Q: The target is a DinB-like domain-containing protein from Fictibacillus: MEEGLSLYQDILLKQLAAFRHNTLSVVEGVTEEMADIVPEGFNNNIRWQLGHIYLDQYDWLYHKINEDSPVPKHYRELFGYGTRPSDWKLSPPTLDELKNRLADQVDHIKEHFGRRLDEELESPAELGMNTFAEILPRTFYHEGMHTGHIIALKKAMNAEQHASL

The starting minibinder is: GLYLSAEDAEVLRQYFRKYAPEYAMFAQDHMEVARNDEEIAEIVLAMARESGSPELLRAVEEFFRRR

A: All structures and binding changes here are predicted, not measured.

Q: Binder A6 grazes target G82, and binder M31 rests on target Y81. Does A6N+M31V make the binder stick better?

A: No, predicted binding is far worse, with no reliable pose. Valine may fall short of Y81, but either substitution could be responsible. The starting design remains the parent, the best so far.

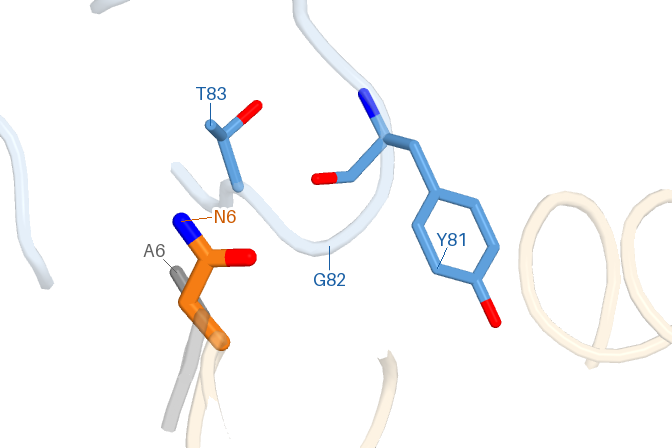
A6N near target Y81, G82 and T83, with the old side chain gray, the new one orange and target residues blue. Dashes in these pictures mark polar contacts in a single prediction; the text counts only contacts that most of the models share.

Q: Binder loop residue R35 lies against target F42 and hydrogen-bonds to target N43, backbone to backbone. If R35I were the only difference, would binding stay the same?

A: No, it is predicted to decrease. Isoleucine keeps both interactions, so the contacts don't explain the loss.

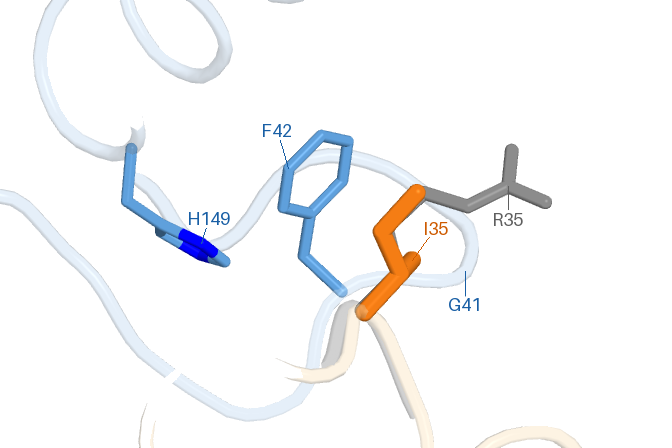
R35I with target G41, F42 and H149.

Q: In binder helix 2, D29 salt-bridges target R138 and touches target M145, while E32 hydrogen-bonds to target H52, H142 and H146. Should D29N+E32P go into affinity maturation?

A: No, it severely undermines modelled binding, and no convincing complex forms. Both charges disappear, and proline probably distorts the helix.

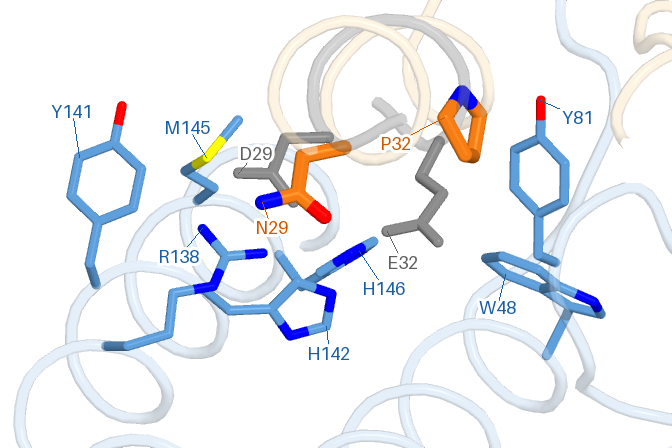
D29N+E32P overlaid on the parent's pose, near target R138, H142, M145 and H146.

Q: I only have budget for mutants that improve binding. Does R13I, changing a helix 1 residue that leans on target Y81, qualify?

A: It doesn't; predicted binding goes down. Isoleucine still meets Y81, and binder A6 settles against target G82, leaving the cause unclear.

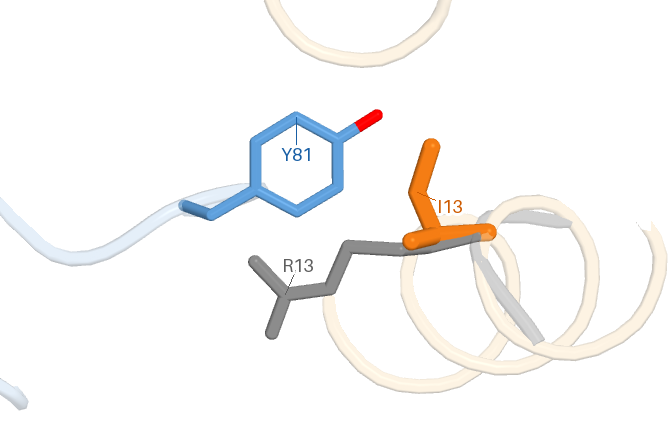
R13I with target Y81.

Q: Binder loop residue N36 hydrogen-bonds to the backbone of target G41. Does N36S tighten binding?

A: No, computed binding is much weaker, and the pose is uncertain. Serine may be too short to make that bond.

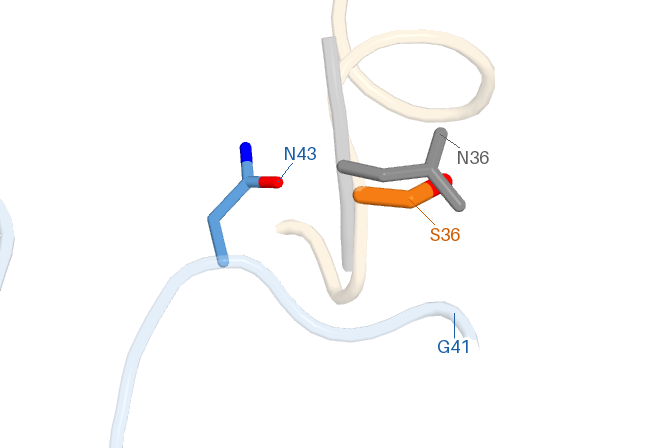
N36S with target G41 and N43.

Q: L4Y+N36H changes that same asparagine and binder loop residue L4, which has a backbone hydrogen bond with target R84. Would binding hold steady?

A: No, it is expected to fall sharply, with no dependable pose. Histidine may fit poorly where asparagine sat, though the tyrosine could also contribute.

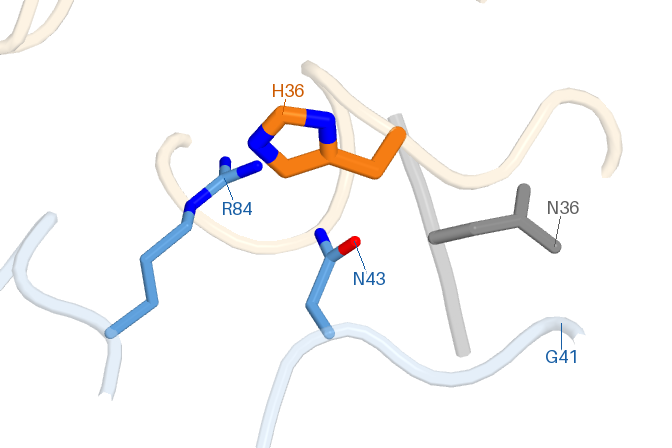
N36H overlaid on the parent's pose, near target G41, N43 and R84.

Q: Binder R35 contacts target F42 and N43; binder D37, in helix 3, hydrogen-bonds to that N43 and salt-bridges target R84. Does R35Q+D37S belong in affinity maturation?

A: No, predicted binding suffers badly, and the binder has no clear placement. Losing the salt bridge is a plausible cause, but D37S isn't tested alone.

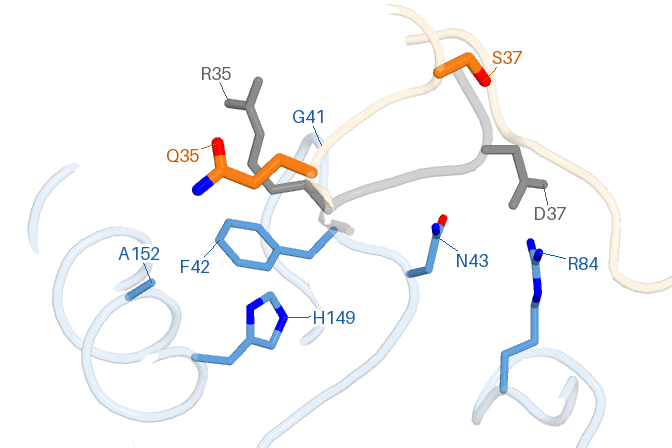
R35Q+D37S with target F42, N43 and R84.

Q: Binder V33, in helix 2, nestles against target M145, H146 and H149, and binder N36 bonds to target G41. Does V33I+N36D earn a place in my budget?

A: It doesn't; modelled binding drops. Isoleucine keeps valine's contacts, and binder R35 gains a backbone bond with target F42, but aspartate only brushes target G41 and N43. Its side chain lacks asparagine's hydrogen-bond donor, which may account for the drop.

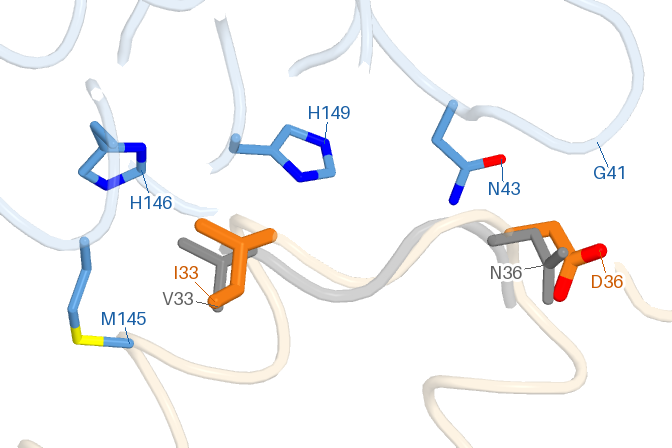
V33I+N36D with target G41, N43, M145, H146 and H149.

Q: Binder E10, in helix 1, scarcely reaches target Y81, while binder D29 pairs with target R138. Does E10I+D29L improve the grip?

A: No, predicted binding is far worse. Isoleucine packs against target Y81, and leucine against target Y141, H142 and M145. However, the salt bridge goes, as do the contacts of binder Y3 and M31. The added hydrophobic contact apparently cannot compensate.

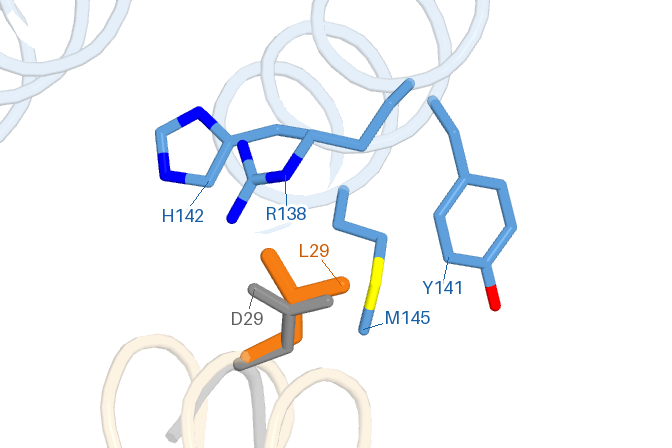
D29L with target R138, Y141, H142 and M145.

Q: D29E+E32R alters the binder's partners for target R138 and the three target histidines. Would binding be unchanged?

A: No, it is computed to decrease steeply, leaving no trustworthy pose. Position 29 keeps its charge, so a bulky, positive arginine facing the histidines is the likelier culprit, though glutamate's extra length could matter too.

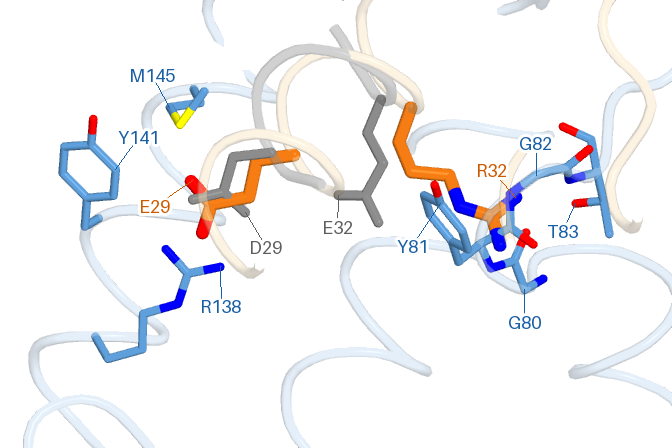
D29E+E32R overlaid on the parent's pose, near target Y81, R138, Y141 and M145.

Q: Should A6E, at the helix 1 position that skims target G82, enter affinity maturation?

A: No, it seems to undermine predicted binding severely, and no pose stands out. Together with the A6N mutant, this suggests little room for a larger polar side chain.

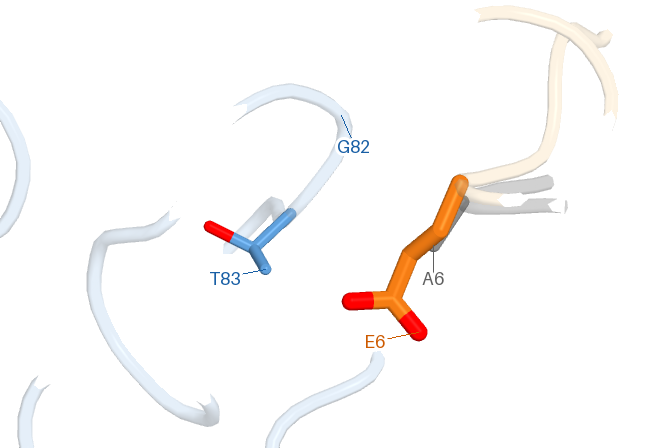
A6E with target G82 and T83.

Q: Binder loop residue Y3 lies on target R84 and hydrogen-bonds to target D87. Is Y3L worth funding?

A: It isn't; expected binding plunges, with no reliable placement. Leucine has no hydroxyl to offer D87, which probably matters.

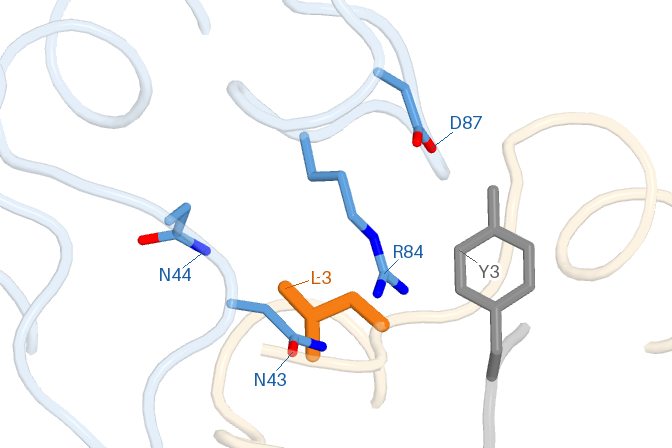
Y3L overlaid on the parent's pose, near target N43, R84 and D87.

Q: Binder I43, in helix 3, has no lasting contact with the target. Does I43V make the binder stick better?

A: Yes, it improves predicted binding, and this mutant becomes the parent. Valine makes no consistent contact either. Binder Y3 stops packing against target R84, and binder E32 no longer sits near the like-charged target D56. The smaller side chain may subtly reseat the binder, but the contacts give no direct explanation.

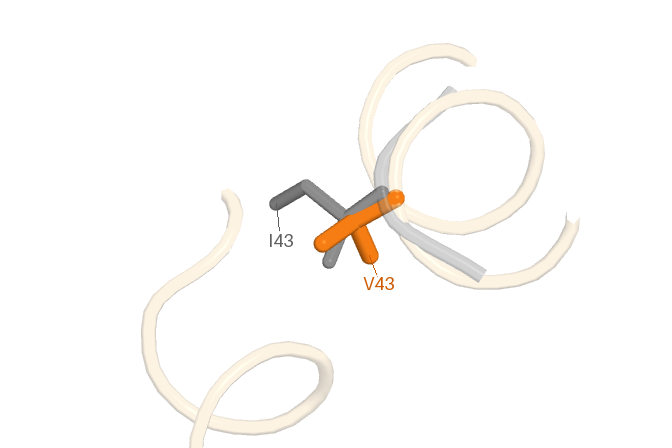
I43V, with no target residue close enough to show.

Q: If D29V, replacing the partner of target R138, were the only difference from this new parent, would binding stay the same?

A: No, modelled binding would decrease greatly. Valine touches target Y141, H142 and M145, but the salt bridge is gone, and binder F26 loses its contact with target L127. As with leucine, nonpolar packing seems a poor replacement for the charge pair.

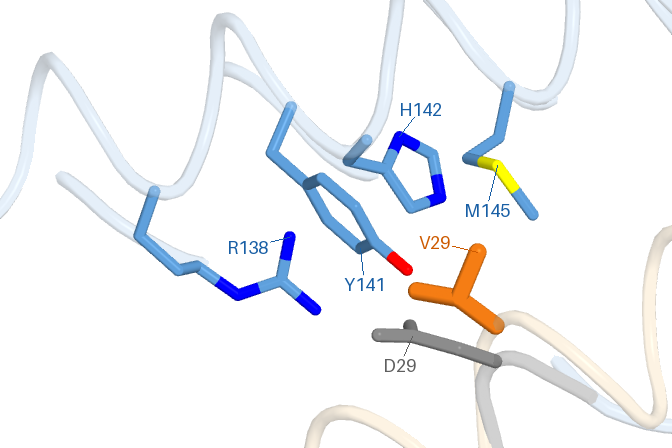
D29V with target R138, Y141, H142 and M145.

Q: Binder E10 grazes target Y81, and binder Q28 presses on it from helix 2. Should E10D+Q28L go forward to maturation?

A: No, it greatly weakens computed binding. Leucine keeps the Y81 contact, aspartate has no steady partner, and binder A9 loses its backbone hydrogen bond with Y81. That loss may outweigh new packing by binder Y3, A6 and N36.

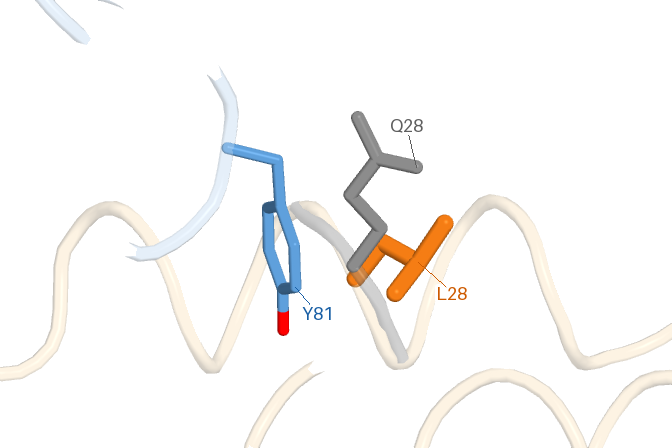
Q28L with target Y81.

Q: Binder D29 and D37 form salt bridges with target R138 and R84, respectively. Does D29F+D37G qualify for my budget?

A: It doesn't; predicted binding falls a long way, and the pose is unresolved. Removing both acids probably loosens two anchors, and glycine may also destabilize helix 3.

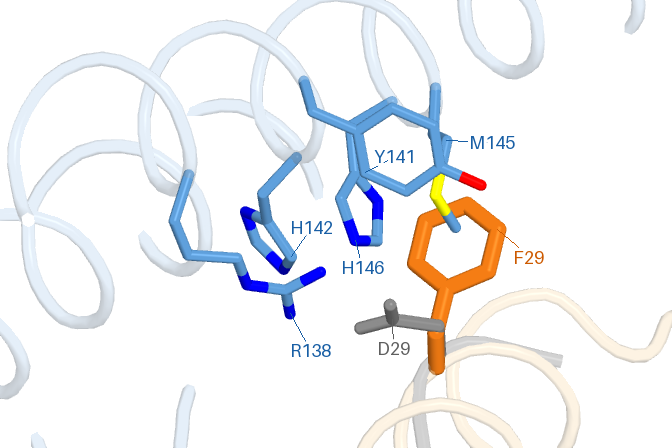
D29F overlaid on the parent's pose, near target R138, Y141, H142 and M145.

Q: Binder Y23 and H30, both in helix 2, make no steady contact with the target. Does Y23N+H30Q strengthen binding?

A: Yes, modelled binding improves, so both join I43V in the parent. Neither new residue engages the target consistently. The benefit may come through the binder's own fold, and it can't be assigned to either substitution.

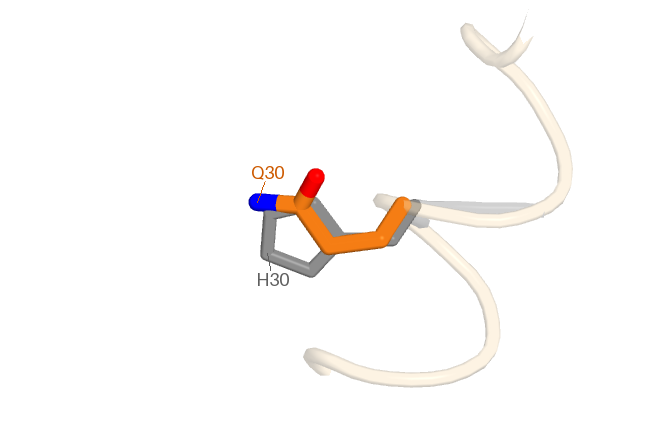
H30Q, with no target residue close enough to show.

Q: N23Y+R35M restores the binder's tyrosine at that noncontacting position and replaces the arginine lying against target F42. Would binding remain the same?

A: No, a large decrease is predicted. Methionine keeps the F42 contact and the backbone bond to target N43, and tyrosine still has no target partner. The contacts don't explain the result, and either substitution may contribute.

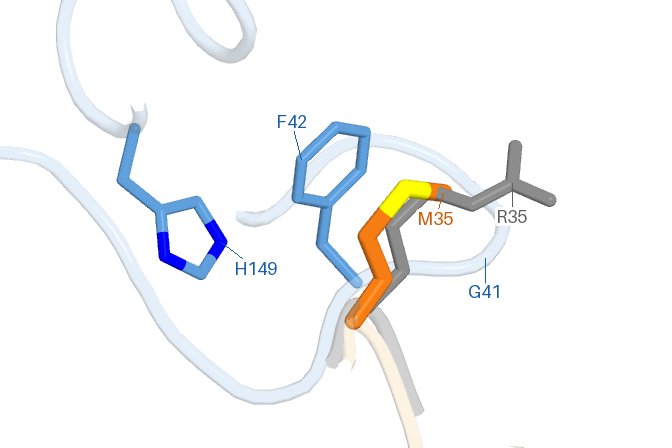
R35M with target G41, F42 and H149.

Q: Which design is best overall?

A: The one carrying Y23N+H30Q+I43V, which has a confidently modelled interface and is predicted to bind far better than the start: GLYLSAEDAEVLRQYFRKYAPENAMFAQDQMEVARNDEEIAEVVLAMARESGSPELLRAVEEFFRRR

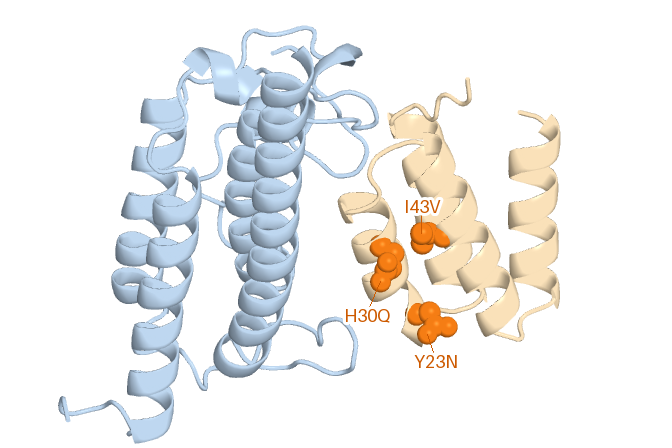
The final complex, with the target pale blue, the binder pale orange and the Y23N, H30Q and I43V side chains as orange spheres.

Q: What does this target want from a binder?

A: The predictions favor keeping the binder's polar anchors: aspartate at 29 for target R138, glutamate at 32 for target H52, H142 and H146, and aspartate at 37 for target N43 and R84. The evidence for 32 and 37 comes only from double mutants. They also favor tyrosine at 3 for target D87, and asparagine at 36 for the backbone of target G41.

Around these anchors, binder A9, R13, Q28 and M31 pack against target Y81. Binder M25 and F26 cover target L127, binder V33 meets target M145 and H146, and binder R35 lies on target F42.

The predictions argue against hydrophobic replacements at binder positions 13, 29 and 35, and against larger polar residues at 6. The favored changes lie outside the direct contacts, with valine at 43 and the pairing of asparagine at 23 with glutamine at 30.